Side-chain replacements in a nanobody against a DUF4286 protein

The target is a bacterial DUF4286 domain-containing protein, and the sequence here may be just one domain of it. The binder is a nanobody (VHH), and its site on the target is formed mostly by helices and loops.

Target sequence: MFVFTVRVEMEKSHAEQWYKFMTQKHIQDVLDTNYFEKAELEIVLSDNDETSRFVSRYYFIEMELYERYLTKYAPKLRAEHSELFGDKVKAERTVSELKEYCFT

Starting nanobody: EVQLLESGGGLVQPGGSLRLSCAASGRTSSIRIMAWFRQAPGKERELVSEINRNDNTFYADSVKGRFTISRDNSKNTLYLQMNSLKPEDTAVYYCNALSIEDLKKTYYWGQGTLVTVSS

Predicted starting complex, target first:
């Protein structure tokens, strides 16, 4: 299992509009590409007084599926986000492999 | 397992039309994405078009505006309507299904159907 992670930071004045866009439209649009198994949105609780931070995570089973998403859907979906938020939202993107450990 | 069977290939003149069909059978409920690929002699297999369960479509630049992908869920059938055909469209066309079950990816391929566009 792999995880596509987007860490975002913005001034608090933009956070409500960004959160609504993500929860009401964008996350579902990403899931509707059928390249991801699930998504999560985290609200970073230990923020400073000036900025808000969020982490979105999209889970997929193989790197090839993520590469197809990047080619086919990501340009349009990122452009829609950028049109609304542009330089107001700083984003960092990573891809990682999920390793699970259990106490037995 | 999933089985795919293409039909509708043939010989057509430039500017003509063909409609390809791909019948899917077996464990079709696990299919997420269906696609058409093509392979011309001496070239690598290339994606032509795909459609997912949410009816999101993708087209290669070389076929945009000329080809239309569709599906009929009641018949488990994928279609490719090919209009304004060019000699460059000559290839074996393959039906492809991406299945995901229990977090395991499997690709299924049909045997292919030949499309020849020639005077």
């Amino acid at each position: 299992m792999f995880v596509f992670t987007v860490r975002v930071e913005m001034e608090k004045s933009h956070a409500e509009q960004w959160y609504k866009f993500m929860t009401q439209k964008h996350i579902q649009d990403v899931l509707d590409t059928n390249y991801f198994e699930k998504a999560e949105l985290e609200i970073v609780l230990s923020d400073n007084d000036e900025t808000s931070r969020f982490v979105s995570r999209y889970y997929f089973i193989e790197m090839e599926l993520y590469e197809r998403y990047l080619t086919k859907y990501a340009p349009k979906l990122r452009a829609e986000h950028s049109e609304l938020f542009g330089d107001k939202v700083k984003a960092e993107r990573t891809v990682s492999e999920l390793k699970e450990y259990c106490f037995t | 397992e999933v089985q795919l069977l293409e039909s509708g290939g043939g010989l057509v003149q430039p500017g003509g039309s063909l409609r390809l069909s791909c019948a899917a059978s077996g464990r079709t409920s696990s299919i997420r994405i269906m696609a058409w690929f093509r392979q011309a002699p001496g070239k690598e297999r290339e994606l032509v078009s795909e459609i997912n369960r949410n009816d999101n479509t993708f087209y290669a630049d070389s076929v945009k505006g000329r080809f239309t992908i569709s599906r009929d869920n009641s018949k488990n059938t994928l279609y490719l309507q090919m209009n304004s055909l060019k000699p460059e469209d000559t290839a074996v066309y393959y039906c492809n299904a991406l299945s995901i079950e229990d977090l395991k990816k499997t690709y299924y391929w049909g045997q292919g159907t030949l499309v020849t566009v020639s005077s």

One side of the site runs from target Asp32 to Glu37, and the other includes target Ile61, Glu62, Glu64, Leu65, Arg68, Lys72 and Tyr73. Numbering is sequential along each chain and follows no antibody scheme.

All structures and outcomes here come from computation, not measurement. Each variant is made from and compared with the template, the best design up to that point. Replacements are always in the nanobody.

1. Problem: Rate R53K, in CDR2, as positive, negative or null for predicted affinity. Solution: Null, most likely, so the template stays. Arg53 hydrogen-bonds to target Asn34 through its backbone. Lys53 packs against that residue instead, as does binder Arg32 now, so one modest contact seems to be traded for others.

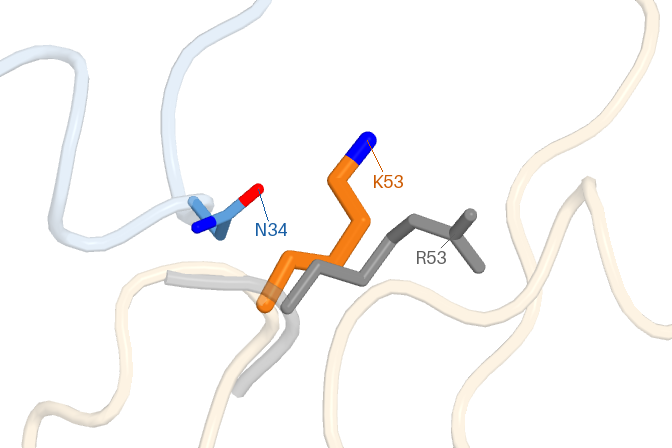
R53K beside target Asn34, with the old side chain gray, the new one orange and the target's residues blue. In every panel, a dashed line is a polar contact in that particular model; some don't hold up in repeat predictions, and the text doesn't count them.

2. Problem: Describe how the CDR2 variant N52I/N56G is predicted to bind compared with the template. Solution: Far more weakly, and it is discarded. Both asparagines hydrogen-bond to the backbone of target Asp32. Asn52 also bonds to the target's Thr33 backbone and touches its Asn34, while Asn56 rests on target Tyr73. The variant cannot be placed reliably. Neither new residue offers a side-chain hydrogen bond, a plausible cause, though their shares are unknown.

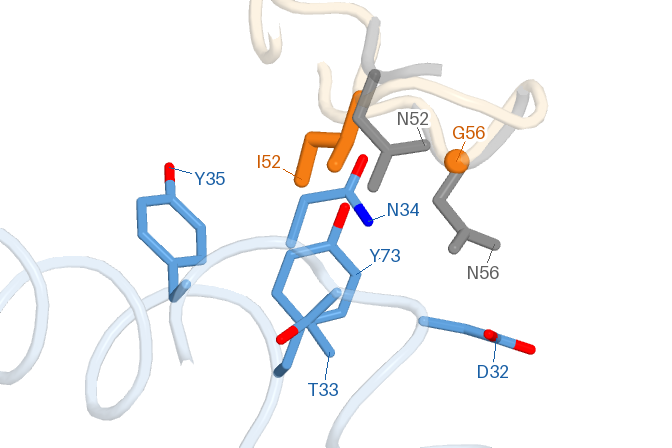
N52I/N56G laid onto the template's pose, near target Asp32 to Tyr35 and Tyr73.

3. Problem: Does N52I/F58L, in CDR2, improve or worsen modelled binding? Solution: It worsens it greatly and is dropped. No dependable pose emerges. Isoleucine cannot make Asn52's hydrogen bonds, and leucine lacks the flat ring that Phe58 lays against target Lys72. Either loss could be responsible.

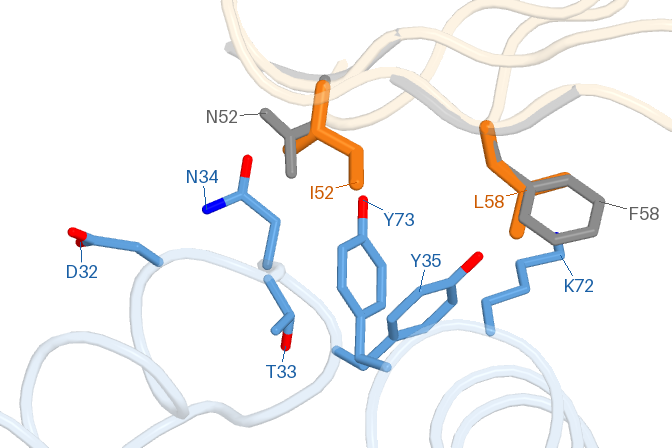
N52I/F58L laid onto the template's pose, near target Asp32 to Tyr35, Lys72 and Tyr73.

4. Problem: Is the interaction likely to be reinforced by Y107F, in CDR3? Solution: No, it is predicted to be severely undermined, and the template stands. Tyr107 hydrogen-bonds to target Glu64 and packs against both that residue and target Arg68. Removing just the hydroxyl leaves the pose uncertain, which suggests that this charged patch needs a polar partner.

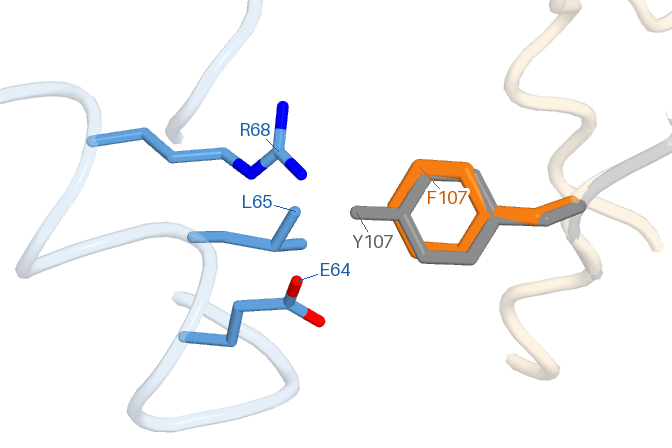
Y107F laid onto the template's pose, near target Glu64, Leu65 and Arg68.

5. Problem: Summarise the predicted binding consequence of F58W, in CDR2. Solution: Essentially unaltered binding, so Phe58 stays. Tryptophan packs against target Lys72 just as phenylalanine does, and binder Arg32 picks up a contact with target Asn34. Either ring seems able to cover the lysine's hydrocarbon stem.

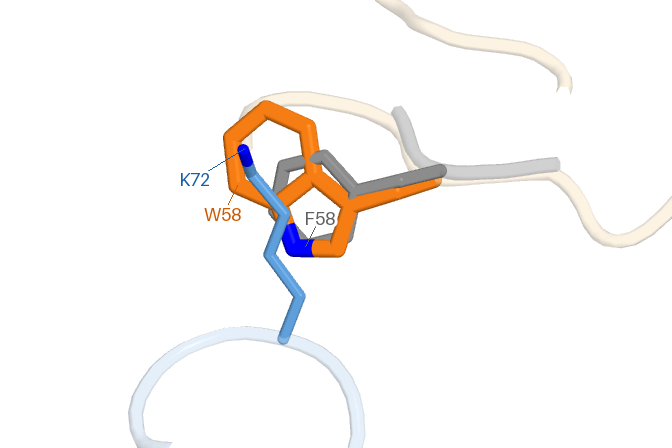
F58W beside target Lys72.

6. Problem: Rate F58Q for its expected effect on affinity. Solution: Strongly negative, most likely, and it is not kept. With glutamine replacing the ring that meets target Lys72, the binder has no convincing placement. A flexible, polar side chain probably cannot supply the nonpolar surface needed here.

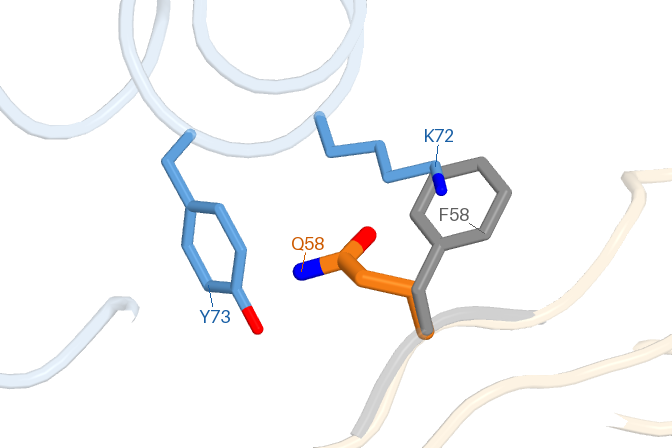
F58Q laid onto the template's pose, near target Lys72 and Tyr73.

7. Problem: How is F58Y/Y107M expected to bind relative to the template? Solution: Much more weakly, so it is set aside. The new contacts are too uncertain to read. Tyr58 retains a ring for target Lys72, whereas Met107 cannot reproduce the hydrogen bond to target Glu64. Variant 4 makes position 107 the likelier cause, without clearing Tyr58.

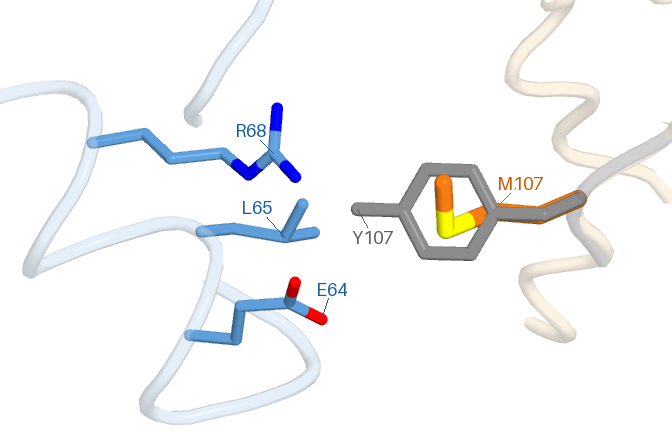
The Y107M replacement laid onto the template's pose, near target Glu64, Leu65 and Arg68.

8. Problem: Can you tell whether F58Y/L98K, spanning CDR2 and CDR3, improves or worsens predicted binding? Solution: It worsens it sharply and is rejected. Binder Leu98 packs against target Leu65, and lysine would bring a charge into that greasy contact. However, no trustworthy pose is found, and the hydroxyl added near target Lys72 could also contribute.

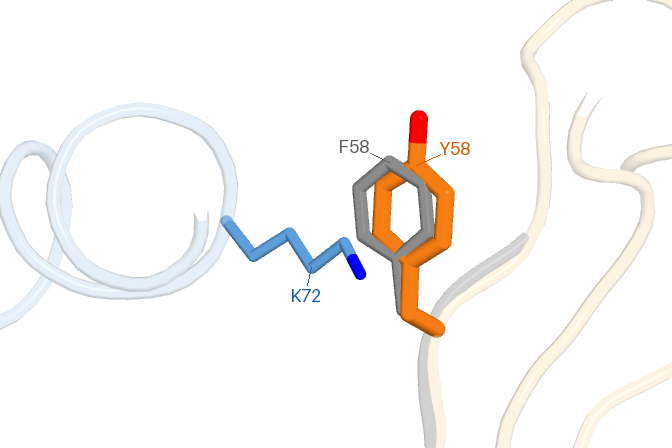
The F58Y replacement laid onto the template's pose, near target Lys72.

9. Problem: Is N54D, in CDR2, likely to reinforce the interaction? Solution: No, it is predicted to undermine it badly, so Asn54 stays. The asparagine lies against target Asp32 and hydrogen-bonds to target Asn34. Aspartate has almost the same shape, yet the pose becomes unreliable. Repulsion from Asp32 and loss of the amide's hydrogen-bond donor are both reasonable explanations.

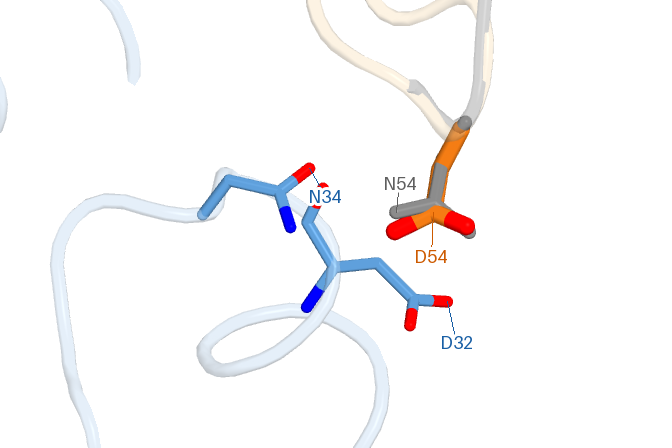
N54D beside target Asp32 and Asn34.

10. Problem: Summarise what N52H/F58Q does to computed binding. Solution: Greatly reduced binding, and the template is unchanged. No credible pose results. Histidine may be too bulky for Asn52's place against the target backbone, but F58Q alone already gives a large predicted loss, so little can be learned about His52.

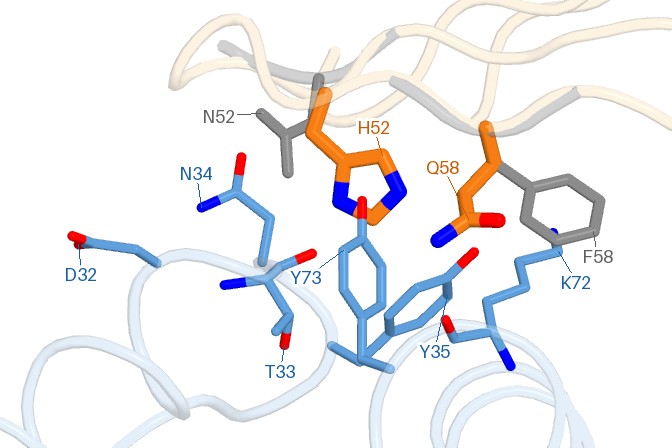
N52H/F58Q laid onto the template's pose, near target Asp32 to Tyr35, Lys72 and Tyr73.

11. Problem: Is R53N/K105H, spanning CDR2 and CDR3, positive, negative or null for predicted affinity? Solution: Negative, most likely, and it is not adopted. Lys105 forms salt bridges with target Glu62 and Glu64 and packs against the target's Glu62 and Leu65. The shorter, mostly neutral histidine may fill that space less well. With the pose in doubt and Arg53's backbone bond to target Asn34 also at stake, the cause stays open.

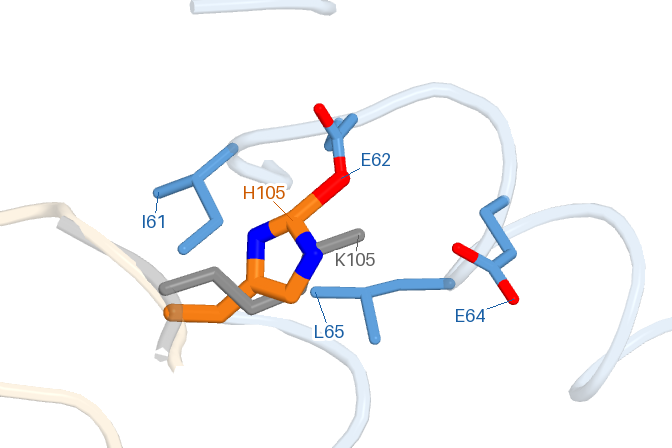
The K105H replacement beside target Ile61, Glu62, Glu64 and Leu65.

12. Problem: Describe the modelled binding of I100W, in CDR3, relative to the template. Solution: It binds far more weakly, so Ile100 stays. Isoleucine makes a nonpolar contact with target Ile61, whereas the tryptophan variant finds no well-defined position. The large indole probably does not fit.

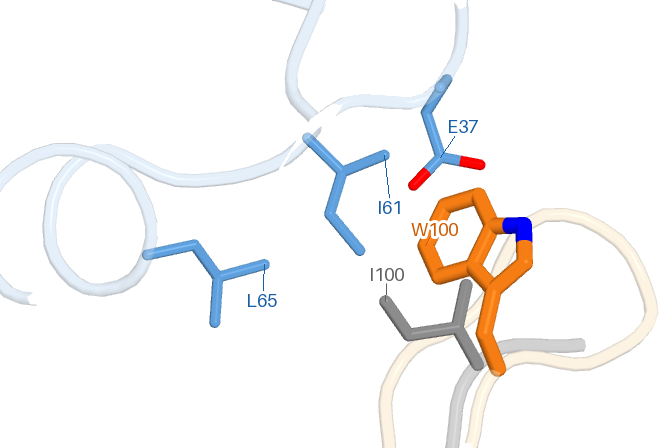
I100W laid onto the template's pose, near target Glu37, Ile61 and Leu65.

13. Problem: Does N52S improve or worsen predicted binding? Solution: It improves it, and this variant becomes the template. Serine keeps the hydrogen bond to the backbone of target Asp32 but gives up Asn52's contacts with target Thr33 and Asn34. Binder Arg53 loses its backbone bond to Asn34, and binder Arg32 now touches that residue. These contacts do not explain the gain, though a smaller polar side chain may sit more comfortably.

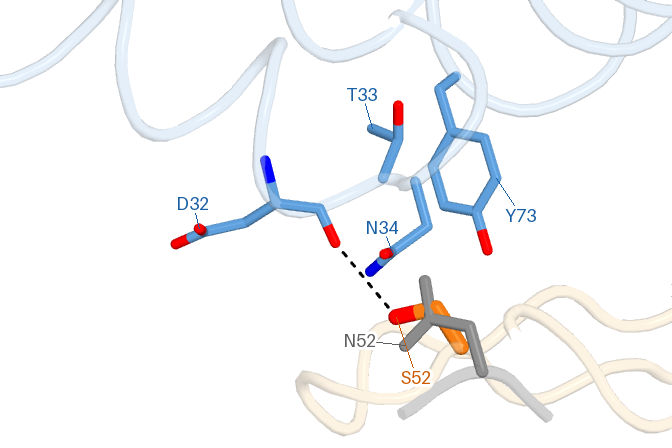
N52S beside target Asp32, Thr33, Asn34 and Tyr73.

14. Problem: Is the interaction likely to be reinforced by I33V/T57V, in CDR1 and CDR2? Solution: No, it is predicted to be left about as it is, and neither replacement is retained. Val33 packs against target Tyr35 as isoleucine does, and position 57 only grazes target Tyr73 before and after. Binder Ser52 adds a contact with target Thr33, to no evident benefit.

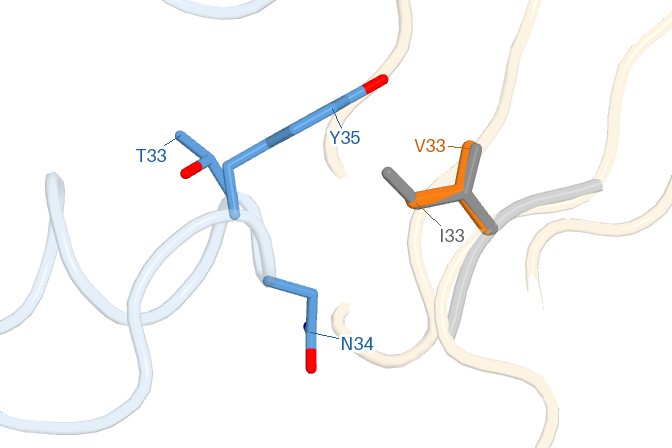
The I33V replacement beside target Thr33, Asn34 and Tyr35.

15. Problem: Summarise the predicted binding consequence of K105Y/Y107D, in CDR3. Solution: Greatly enhanced binding, making this the new template. Tyr105 gives up lysine's salt bridges but packs across target Glu62, Glu64 and Leu65. Asp107 forms a salt bridge with target Arg68, replacing tyrosine's hydrogen bonds to that residue and Glu64. Elsewhere, binder Ile33 reaches target Asn34 and Phe58 reaches target Tyr73, while binder Asn56 loses its hold on target Asp32 and Tyr73, and Leu103 leaves target Met1. Broad ring packing beside a matched charge may explain the gain, but the credit belongs to the pair.

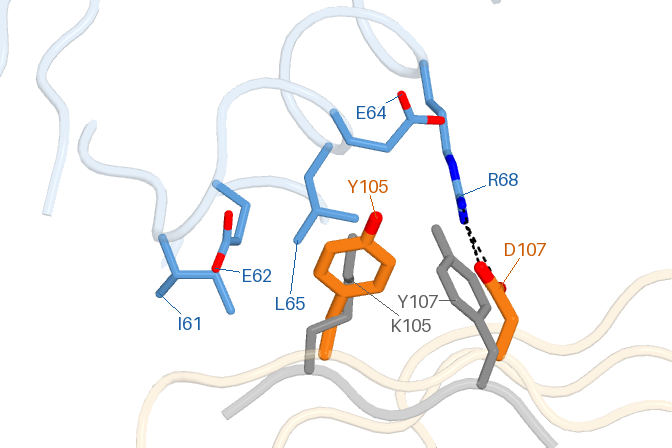
K105Y/Y107D beside target Ile61, Glu62, Glu64, Leu65 and Arg68.

16. Problem: Rate S52K/F58D for its expected effect on affinity. Solution: Strongly negative, most likely, and it is discarded. The variant has no reliable pose. Lysine may crowd Ser52's place by target Asp32 and Asn34, and aspartate removes the ring that packs against target Lys72 and Tyr73. Putting opposite charges near Asp32 and Lys72 is apparently not enough.

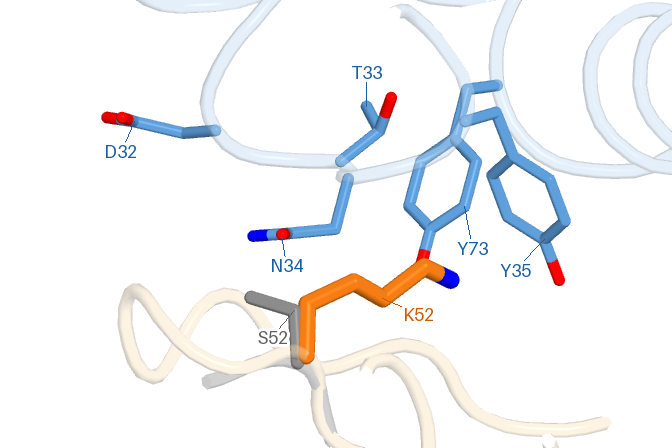
S52K/F58D laid onto the template's pose, near target Asp32 to Tyr35 and Tyr73.

17. Problem: How is F58V predicted to bind compared with the template? Solution: More weakly, so Phe58 remains. Valine still touches target Lys72 and Tyr73, presumably with less surface. Binder Glu50 loses a hydrogen bond to Tyr73 and Ser52 loses contact with target Asn34, although binder Asn56 recovers its contacts with target Asp32 and Tyr73. Nonpolar character alone seems a poor substitute for a ring.

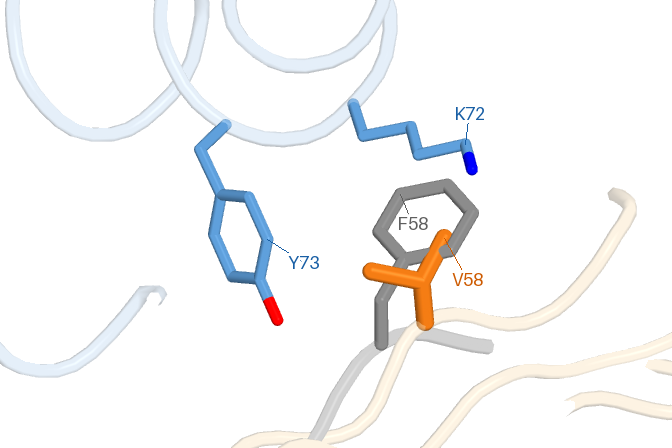
F58V beside target Lys72 and Tyr73.

18. Problem: Can you tell whether I33V/T57W improves or worsens modelled binding? Solution: It improves it, and both replacements enter the template. Val33 keeps its contact with target Tyr35 but loses isoleucine's with target Asn34. Trp57, like threonine, scarcely meets target Tyr73. Binder Ser52 and Asn56 now pack against target Thr33, and Leu98 against target Tyr35, so the benefit may be an indirect settling of the loops. Variant 14 hints that Trp57 matters, but its template differs, so neither replacement is isolated.

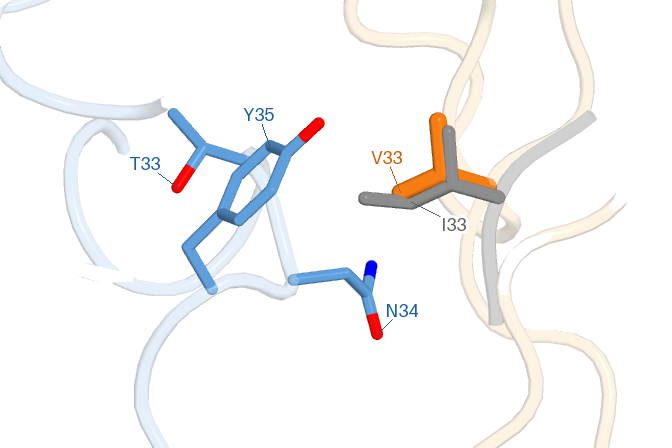
The I33V replacement with target Thr33, Asn34 and Tyr35.

19. Problem: Is I100T likely to reinforce the interaction? Solution: No, it is predicted to undermine it, and Ile100 is kept. Isoleucine now packs against both target Ile61 and Leu65, while the smaller, more polar threonine reaches only Ile61. Together with I100W, this suggests that the spot suits a medium-sized nonpolar side chain.

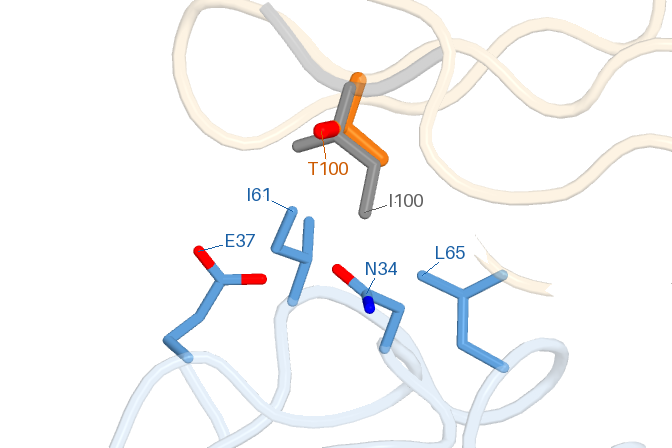
I100T beside target Asn34, Glu37, Ile61 and Leu65.

The best design overall is variant 18, which carries I33V/N52S/T57W/K105Y/Y107D. It has a confidently modelled interface and is predicted to bind far better than the starting nanobody.

Final nanobody: EVQLLESGGGLVQPGGSLRLSCAASGRTSSIRVMAWFRQAPGKERELVSEISRNDNWFYADSVKGRFTISRDNSKNTLYLQMNSLKPEDTAVYYCNALSIEDLKYTDYWGQGTLVTVSS

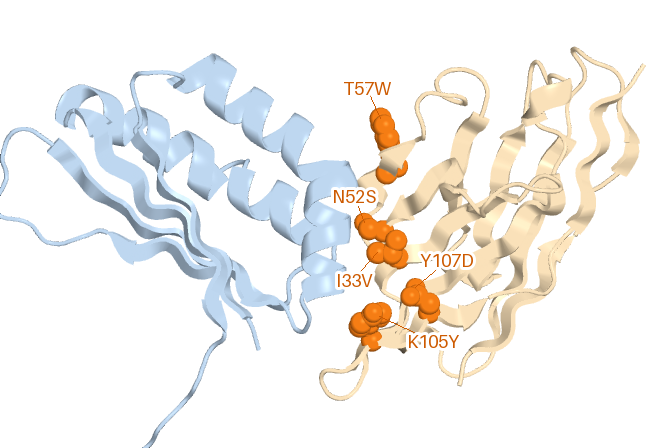
The whole final complex, with the target pale blue, the binder pale orange and the side chains that differ from the start as orange spheres.

Against target Asp32 to Asn34, the predictions favor small, neutral hydrogen-bonding side chains: serine at binder position 52 and asparagine at 54. Against target Lys72 and Tyr73 they favor phenylalanine at 58, where tryptophan is tolerated. The target's Ile61, Leu65 and Tyr35 are met by aliphatic Ile100, Leu98 and Val33, the last favored together with Trp57. At target Glu62, Glu64 and Arg68, the preferred pairing is tyrosine at 105 with aspartate at 107. Binder Arg32 and Glu50 form salt bridges with target Glu37 and Lys72, though neither is tested by replacement.

The predictions argue against an acid at 54, a small or flexible polar side chain at 58, an oversized or polar one at 100, and a purely nonpolar one at 107. Larger or nonpolar residues at 52 and lysine at 98 also look unpromising, although they appear only alongside other replacements.